Substitutions at an antibody interface with BH2962

The target is the BH2962 protein of Halalkalibacterium halodurans: MRQLEIIQRWIDENQLVVISLLEDDRKVIGRILHYDSKNRACLVYDDDGKSVHHLALTEIQSIKRTDGMKKGG

The starting binder is an antibody Fv: VH: QVQLVQSGAEVKKPGASVKVSCKASGFTLLTNLIHWVRQAPGQRLEWMGWIFAGNDMTIYDAKFQGRVTITRDTSASTAYMELSSLRSEDTAVYYCARYERPLNSFAVWGQGTLVTVSS VL: DIVMTQSPDSLAVSLGERATINCKSSQSVYSRATGRDALAWYQQKPGQPPKLLIYWASNRFSGVPDRFSGSGSGTDFTLTISSLQAEDVAVYYCKQNSSGNTFGGGTKVEIK

The two are predicted to dock like this:
């Protein structure tokens, strides 16, 4: 419950985040556009890759804010 | 049934602007990405940009940056693409398409809108 | 920018024979975020919008006949029509969305 509330706040704020995937050292720097509760998955815009991903929560190791990190897009 | 229905064909003069509408039915626009793609006669498809209707976020291809504006009206379930400073090279069929999350592709397309730019 | 190059530009194949269309990207279209190749194939007939055939390089979209298959990885991809039918006369496009969105130049398939 608290994790989803934090994710929803980041969605509402269009917060730039770093998403660490379960595979070692794999990261997406981007924005969570939507949380799909039915599929327990995030729709994520990858700012660096200029692509959209549909990532299951089971594939995600962690999500961190990047308030001081600036990326285009 | 899920569909995208676009506004009708347009004829424009060089230097004018055009605004094409794309009305969604059978699904909630608010939680979806709408892309815009054009095709000049005999040419390949050319991606222009997208909007996420939920937060009004837009991304444009560099070649259209500064001339294209993609918007939406969620109460009308409609997305719009406006292209300004039209040139004859902008003569094309303009499509809207819905991004399909698990498919990572475009399965739902509008019927296309022919925009002809001629003096 | 990722450049998508299709070959051949046009292809004439007898009814019932195999058609093979190639698509090459200037960079890998493998998505590290999803572990799959961000490559799709579309069919387009005159006066119609494109129709999705294949997504994630090799997955057939719902309602697409078994004779259509996609293969390849990284930078080299193939669309195969195992037994060409009259209704398969069209232009075929690959598209990457690993970085932005880029369509290939198209391959026109005709009956010989």
């Amino acid at each position: 419950m608290r994790q989803l509330e934090i994710i929803q706040r980041w969605i509402d704020e269009n917060q730039l985040v770093v998403i660490s995937l379960l595979e070692d050292d794999r990261k997406v720097i981007g924005r969570i556009l939507h949380y799909d509760s039915k599929n327990r998955a995030c729709l994520v815009y990858d700012d660096d890759g200029k692509s959209v991903h549909h990532l299951a929560l089971t594939e995600i190791q962690s999500i961190k804010r990047t308030d001081g990190m600036k990326k285009g897009g | 049934q899920v569909q995208l229905v676009q506004s009708g064909a347009e004829v424009k003069k060089p230097g004018a602007s055009v605004k094409v509408s794309c009305k969604a039915s059978g699904f909630t626009l608010l939680t979806n990405l709408i892309h815009w793609v054009r095709q000049a006669p005999g040419q390949r498809l050319e991606w222009m940009g997208w909007i996420f209707a939920g937060n009004d976020m837009t991304i444009y291809d560099a070649k259209f940056q500064g001339r294209v504006t993609i918007t939406r009206d969620t109460s009308a379930s409609t997305a719009y693409m406006e292209l300004s400073s039209l040139r004859s090279e902008d003569t094309a069929v303009y499509y809207c398409a819905r991004y399909e999350r698990p498919l990572n592709s475009f399965a739902v397309w509008g019927q296309g809108t022919l925009v002809t730019v001629s003096s | 920018d990722i450049v998508m190059t299709q070959s051949p530009d046009s292809l004439a194949v007898s009814l019932g024979e195999r058609a093979t269309i190639n698509c090459k990207s200037s960079q890998s279209v493998y998505s590290r975020a999803t572990g799959r190749d961000a490559l799709a194939w579309y069919q387009q007939k005159p006066g119609q919008p494109p129709k999705l055939l294949i997504y994630w390089a090799s997955n057939r979209f719902s309602g697409v006949p078994d004779r259509f298959s996609g293969s390849g990885s990284g930078t080299d991809f193939t669309l195969t029509i195992s037994s060409l039918q009259a209704e398969d006369v069209a232009v075929y496009y690959c598209k990457q969305n690993s970085s932005g969105n880029t369509f290939g130049g198209g391959t026109k398939v005709e009956i010989k």

The site lies mostly on the target's strands, where L33, H34, L43, Y45 and V52 face the heavy chain (HC). The light chain (LC) meets G49 to S51, H53 and the loop residue R26. Binder residues always carry HC or LC, and unprefixed residues belong to the target. Numbering runs sequentially along each chain.

All structures here are computer models, and every effect on binding is predicted from them rather than measured. Each mutant is compared with the parent sequence, the best design so far, and replaces it only by improving on it.

1. HC I59 rests on Y45, HC Y99 touches V52 and hydrogen-bonds to its backbone, and LC R32 lies against the like-charged R26. Do HC I59->L, HC Y99->V and LC R32->V cost us anything in binding? No, predicted binding holds, and the parent sequence stays. HC L59 moves to K50, HC V99 loses steady contact, and LC V32 keeps a backbone hydrogen bond to R26. Contacts with R31, L43 and the K50 backbone are lost, perhaps offset by reduced repulsion and new packing of HC P102 on H54.

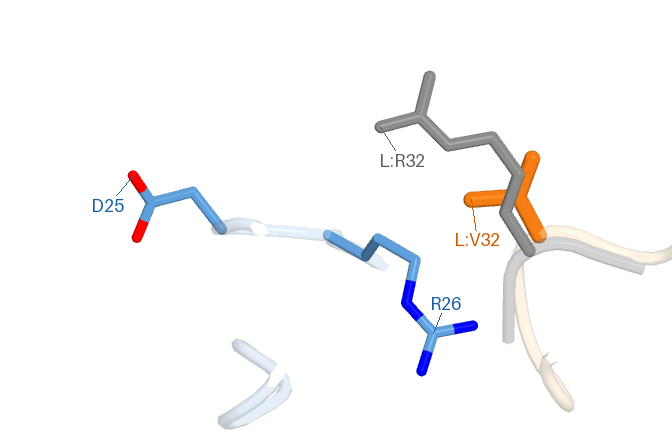
LC R32->V is shown near D25 and R26, with the old side chain gray, the new one orange and target residues blue. Here and below, any dashes link polar atoms that lie close in one sampled model; the description keeps to bonds found in a majority of the models.

2. LC S31 grazes H53, while LC R32 and LC S98 make backbone hydrogen bonds to R26 and S51, respectively. Can LC S31->D, LC R32->L and LC S98->P be regarded as beneficial? No, they are predicted to be severely detrimental and are dropped. The mutant cannot be placed reliably on the target. Proline restricts the backbone and lacks an amide hydrogen, so it may disrupt the S51 contact, but its effect is not isolated.

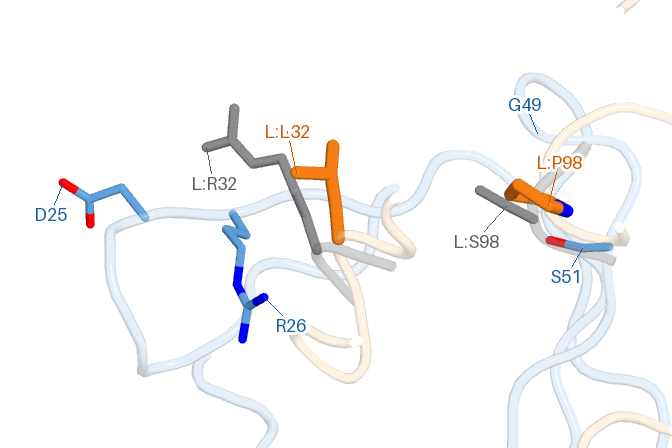
LC R32->L and LC S98->P are shown with D25, R26, G49 and S51.

3. HC I59 leans on Y45, and LC S98 bonds through its backbone to S51. Will HC I59->V and LC S98->G let the binder engage more strongly? No, it is expected to bind about as strongly, so neither is kept. HC V59 still reaches Y45, while LC G98 only brushes G49 and S51. The serine side chain appears dispensable.

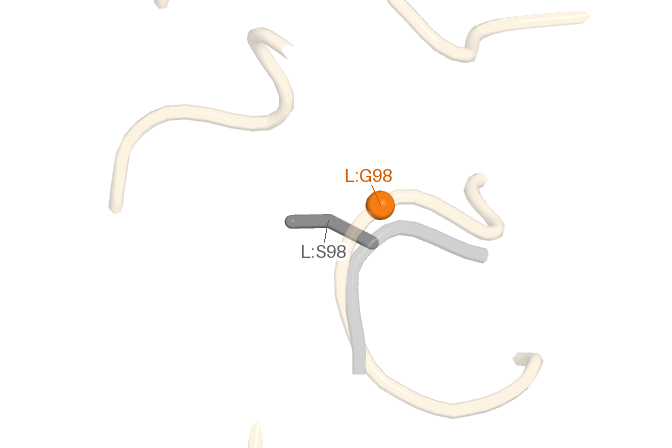
LC S98->G is shown with no target residue near enough to draw.

4. HC F52 covers target L33, H34 and L43, HC Y99 meets V52, and LC R32 meets R26. Can you tell me if HC F52->V, HC Y99->W and LC R32->W compromise binding? Yes, predicted binding is badly compromised, and the parent sequence stands. No dependable bound arrangement emerges. Shrinking the phenylalanine could uncover a hydrophobic patch, though either bulky tryptophan could also interfere.

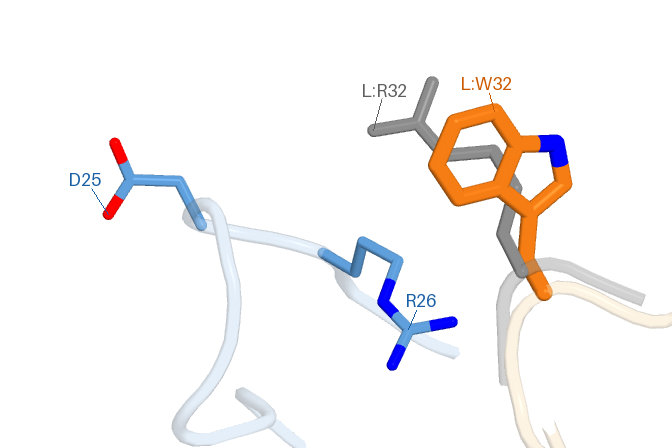
LC R32->W is shown beside D25 and R26.

5. HC T31 sits against H34. Is HC T31->M an improvement or a regression over the parent sequence? Neither; it is predicted to perform on par and is not adopted. HC M31 also contacts H34, and HC R101 gains a hydrogen bond to that histidine. An added contact evidently need not bring a net gain.

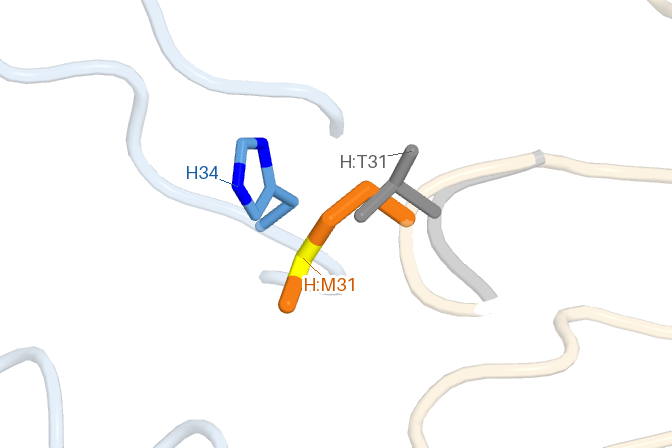
HC T31->M is shown beside H34.

6. HC L33, in the first heavy-chain binding loop, touches V52. Does HC L33->E cost us anything in binding? Yes, much of the predicted binding is lost, and leucine stays. The model finds no convincing placement for this mutant. The likely cause is the expense of stripping water from a carboxylate to set it against a nonpolar surface.

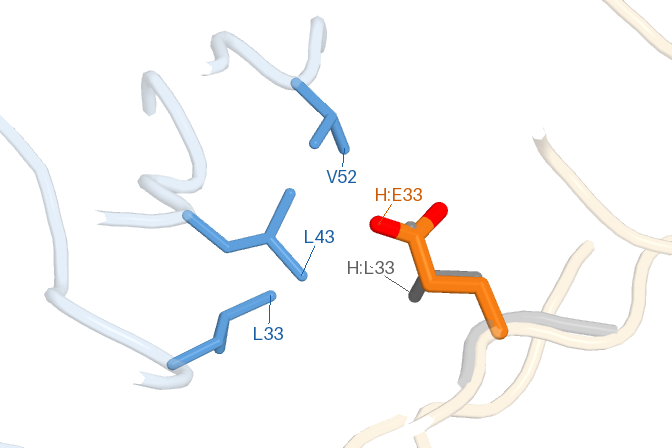
HC L33->E is overlaid on the parent's pose, with target L33, L43 and V52.

7. LC A33, in the first light-chain binding loop, contacts H53. Can LC A33->V be regarded as beneficial for engagement? Yes, it is predicted to be beneficial and joins the parent sequence. Valine keeps H53 and also reaches V28, so its extra methyl groups probably fill space that alanine leaves empty.

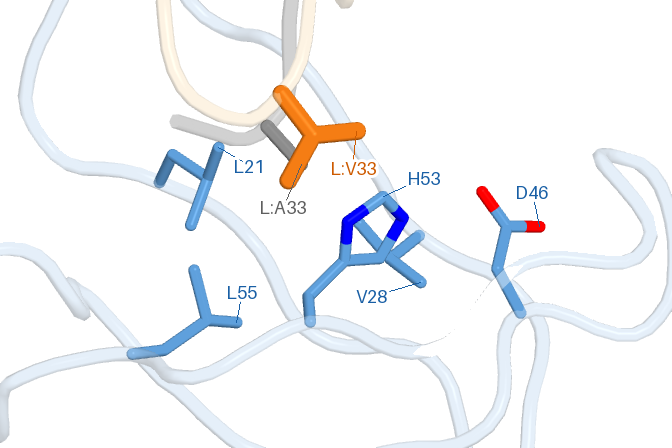
LC A33->V is shown among L21, V28, D46, H53 and L55.

8. HC R101, in the third heavy-chain binding loop, lies across L43 and H54. Will HC R101->S let the binder engage more strongly? Yes, stronger binding is predicted, and serine is carried forward. It retains only the H54 contact, so the contacts do not explain the gain. One possibility is that confining a long, charged side chain costs more than its packing returns.

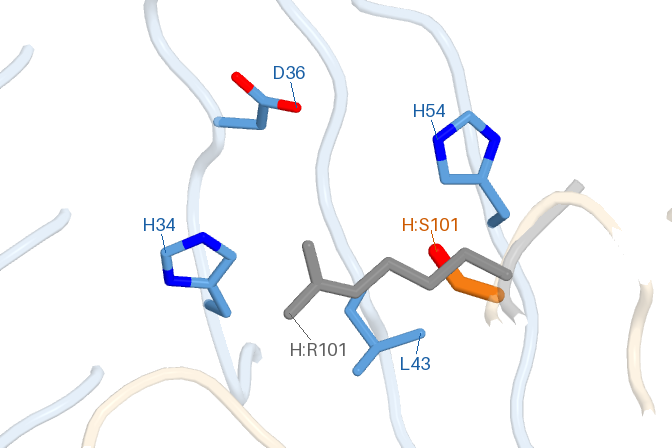
HC R101->S is shown with H34, D36, L43 and H54.

9. In the current parent sequence, LC R32 only skims R26. Does LC R32->S compromise binding? No, predicted binding is intact but no better, so arginine remains. Serine hydrogen-bonds to R26 and removes a positive charge near it, yet neither change seems to matter much at this loop.

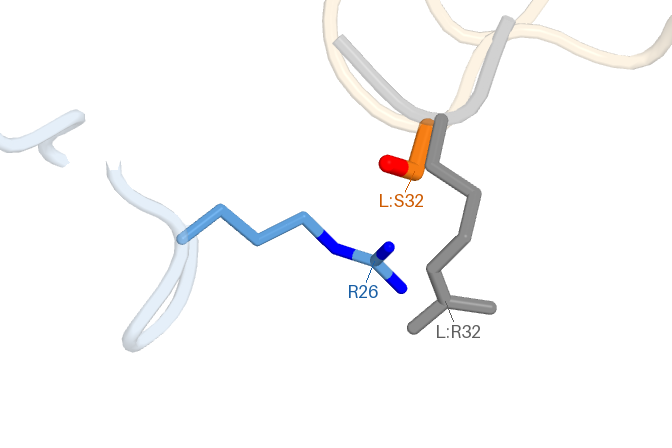
LC R32->S is shown next to R26.

10. HC M57 contacts target R31 and Y45, while LC S31 scarcely reaches H53. Is the mutant with HC M57->F and LC S31->L an improvement or a regression? It is a predicted improvement and becomes the parent sequence. HC F57 keeps both partners and adds N14 and target L33, while LC L31 settles against H53. Both substitutions plausibly bury more surface, and the credit cannot be divided.

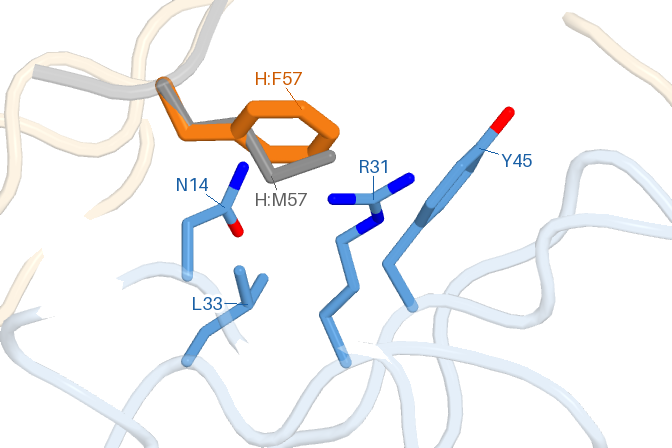
HC M57->F is shown with target N14, R31, L33 and Y45.

11. HC I59 rests on Y45, LC V33 touches V28 and H53, and LC N97 grazes S51. Do HC I59->Q, LC V33->T and LC N97->H cost us anything? Yes, computed binding falls sharply, and all are discarded. HC Q59 hydrogen-bonds to Y45, LC T33 to H53 and HC N104 to the V52 backbone, while LC H97 still grazes S51. The V28 contact disappears, however. The new bonds may merely replace bonds to water, a poor exchange for hydrophobic burial.

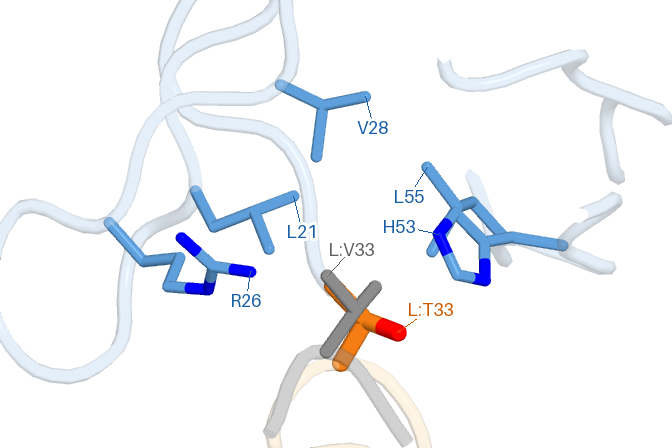
LC V33->T is shown among L21, R26, V28, H53 and L55.

12. HC T31 contacts H34, HC L33 now touches L43 and V52, and LC T34 brushes H53. Can HC T31->S, HC L33->M and LC T34->M be regarded as beneficial? Yes, they are beneficial in the prediction, and all enter the parent sequence. HC S31 eases away from H34, HC M33 keeps V52, and LC M34 spans H53 and H54. HC F52 also picks up L43, and HC N55 reaches I11. Better coverage of H53 and H54 may help, though no substitution is tested alone.

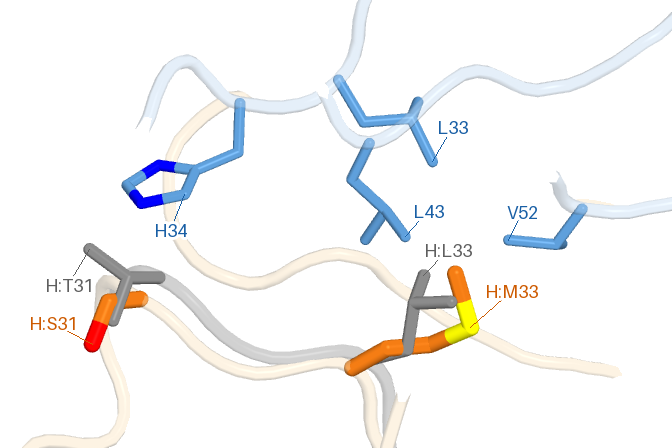
HC L33->M and HC T31->S are shown with target L33, H34, L43 and V52.

13. HC F57 lies against target N14, R31, L33 and Y45. Will HC F57->D let the binder engage more strongly? No, it is expected to bind far less strongly, so phenylalanine stays. No reliable complex is obtained. Aspartate could in principle pair with target R31, but this patch seems to need a broad nonpolar face.

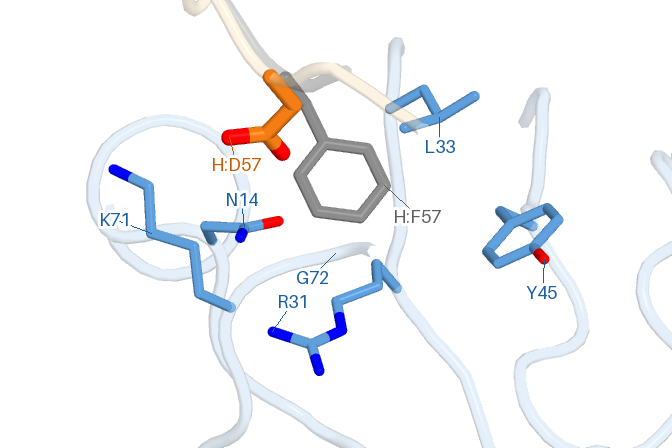
HC F57->D is overlaid on the parent's pose, near target N14, R31, L33 and Y45.

14. HC M33 touches V52, and LC G35 has no lasting target contact. Can you tell me if HC M33->I and LC G35->R compromise binding? Yes, modelled binding is compromised, and neither is retained. HC I33 touches L43 and V52, while LC R35 forms a salt bridge with E23 but sits close to R26. LC V33 gains a backbone hydrogen bond to R26, and HC N55 loses its packing on I11. Charge repulsion, lost glycine flexibility or isoleucine's branching could outweigh the gains.

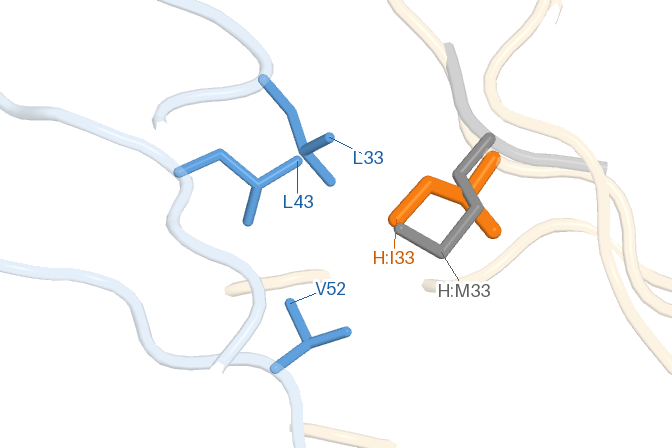
HC M33->I is shown with target L33, L43 and V52.

15. HC P102 makes no stable contact, while LC R32 now forms a salt bridge with D24 and lies against R26. Is the mutant with HC P102->T and LC R32->S an improvement or a regression? Neither; predicted binding is on par, and the parent sequence is unchanged. HC T102 remains unengaged, and LC S32 keeps only the backbone hydrogen bond to R26. Losing attraction to D24 may be balanced by losing repulsion from R26.

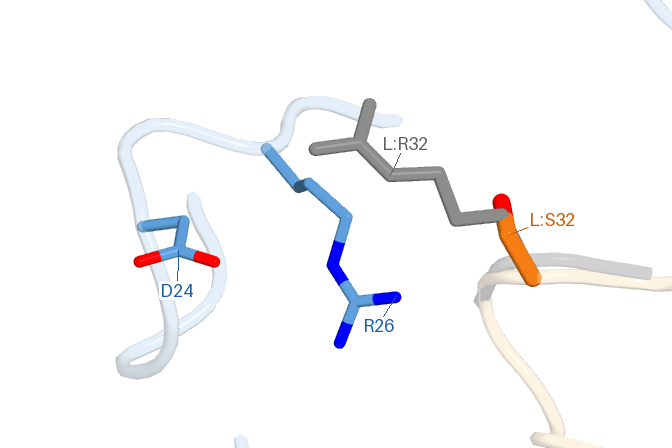
LC R32->S is shown beside D24 and R26.

16. HC Y99 contacts V52, LC V33 nestles among L21, V28 and H53, and LC G100 pairs backbone to backbone with K50. Do HC Y99->S, LC V33->W and LC G100->E cost us anything? Yes, a large loss of binding is predicted, and they are set aside. HC S99 disengages, and LC W33 trades L21 and V28 for L55. LC L31 and LC M34 lose their packing on H53, as does LC R32 on R26, although LC E100 holds K50 and HC N104 bonds to the V52 backbone. Tryptophan may be too large, displacing its whole loop.

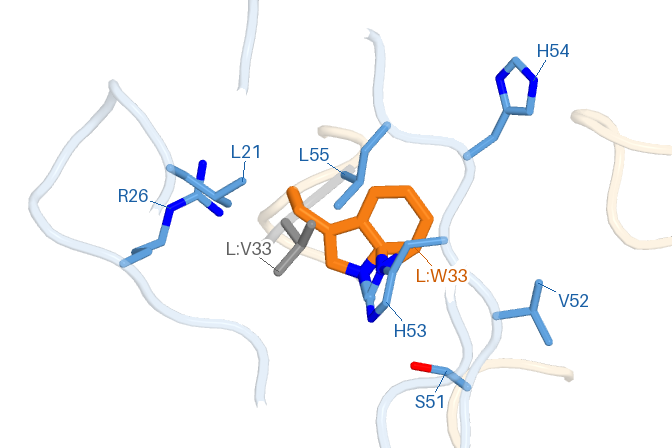
LC V33->W is shown with L21, R26 and S51 through L55.

17. HC F57 covers target N14, R31, L33 and Y45, while LC S98 lightly touches G49 to S51. Can HC F57->L and LC S98->D be regarded as beneficial? No, they are predicted to be strongly detrimental and are left out. HC L57 retains only N14, HC N55 no longer rests on I11, and LC D98 stays marginal. Hydrophobicity without the ring's reach seems insufficient, though the added charge may contribute.

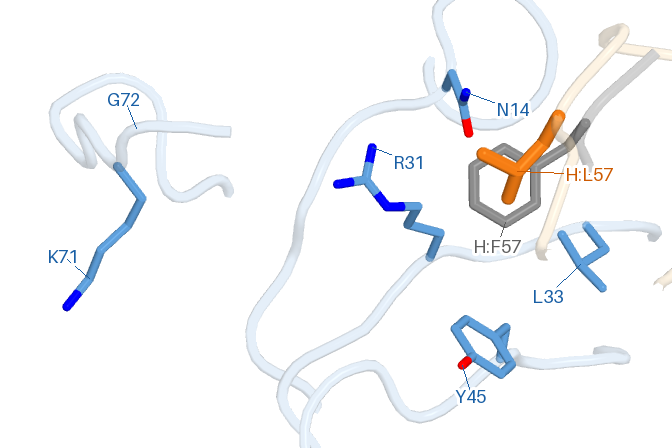
HC F57->L is shown near target N14, R31, L33 and Y45.

18. HC F57 covers that same patch, and LC L31 leans on H53. Will HC F57->Y and LC L31->I let the binder engage more strongly? No, weaker binding is predicted, and the parent sequence stands. HC Y57 hydrogen-bonds to target R31 but loses Y45, while LC I31 only grazes S51 and H53. Either an added hydroxyl or a shifted branch may be enough to loosen a close fit.

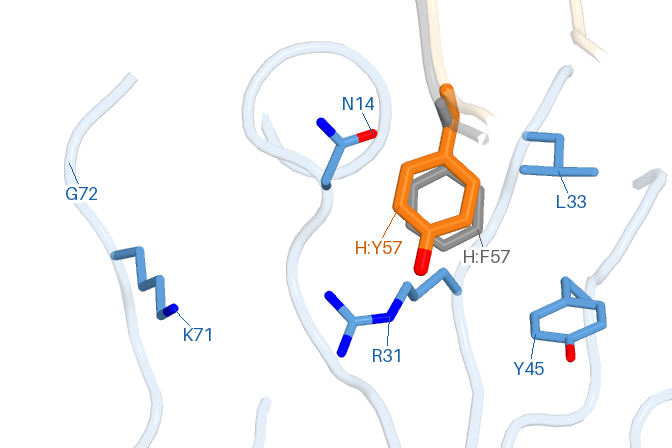
HC F57->Y is shown near target N14, R31, L33 and Y45.

The best design overall is mutant 12, which is predicted to bind far better than the start and has a confidently modelled interface. It carries HC T31->S, HC L33->M, HC M57->F, HC R101->S, LC S31->L, LC A33->V and LC T34->M.

Its sequence is: VH: QVQLVQSGAEVKKPGASVKVSCKASGFTLLSNMIHWVRQAPGQRLEWMGWIFAGNDFTIYDAKFQGRVTITRDTSASTAYMELSSLRSEDTAVYYCARYESPLNSFAVWGQGTLVTVSS VL: DIVMTQSPDSLAVSLGERATINCKSSQSVYLRVMGRDALAWYQQKPGQPPKLLIYWASNRFSGVPDRFSGSGSGTDFTLTISSLQAEDVAVYYCKQNSSGNTFGGGTKVEIK

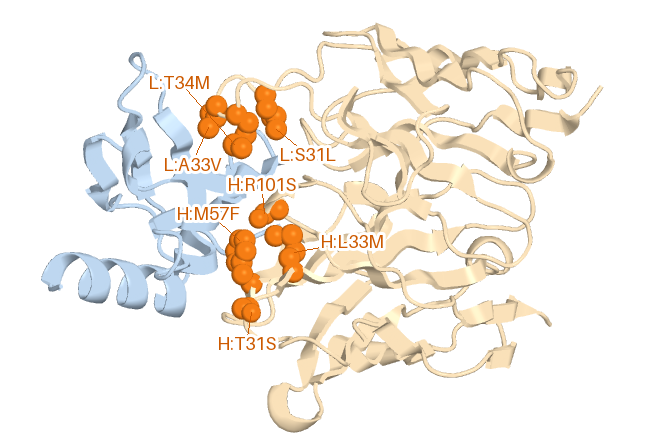
The final complex is shown with the target pale blue, the binder pale orange and side chains that differ from the start as orange spheres.

The predictions favor well-fitted nonpolar side chains across this target's strands. The aromatic HC W50, HC F52 and HC F57 cover the patch around target L33, L43 and Y45, with phenylalanine the best residue tried at HC 57. HC I59 adds aliphatic contact with Y45, and HC M33 and HC Y99 meet V52. Around H53, medium-sized hydrophobic residues are favored: LC L31, LC M34 and the compact LC V33, which also reaches L21 and V28.

Polar links involving backbone atoms complete the interface, from HC N55 to I11, LC R32 to R26 and LC G100 to K50. The side chain at LC 32 can shrink with little predicted effect, and serine is preferred to arginine at HC 101.

The clearest things to avoid are acidic residues at HC 33 and HC 57. Combined substitutions also argue, less directly, against removing the rings at HC 52 and HC 57, placing polar or very bulky residues at LC 33, and putting proline at LC 98. The predictions do not favor gaining a hydrogen bond or salt bridge here at the expense of nonpolar packing.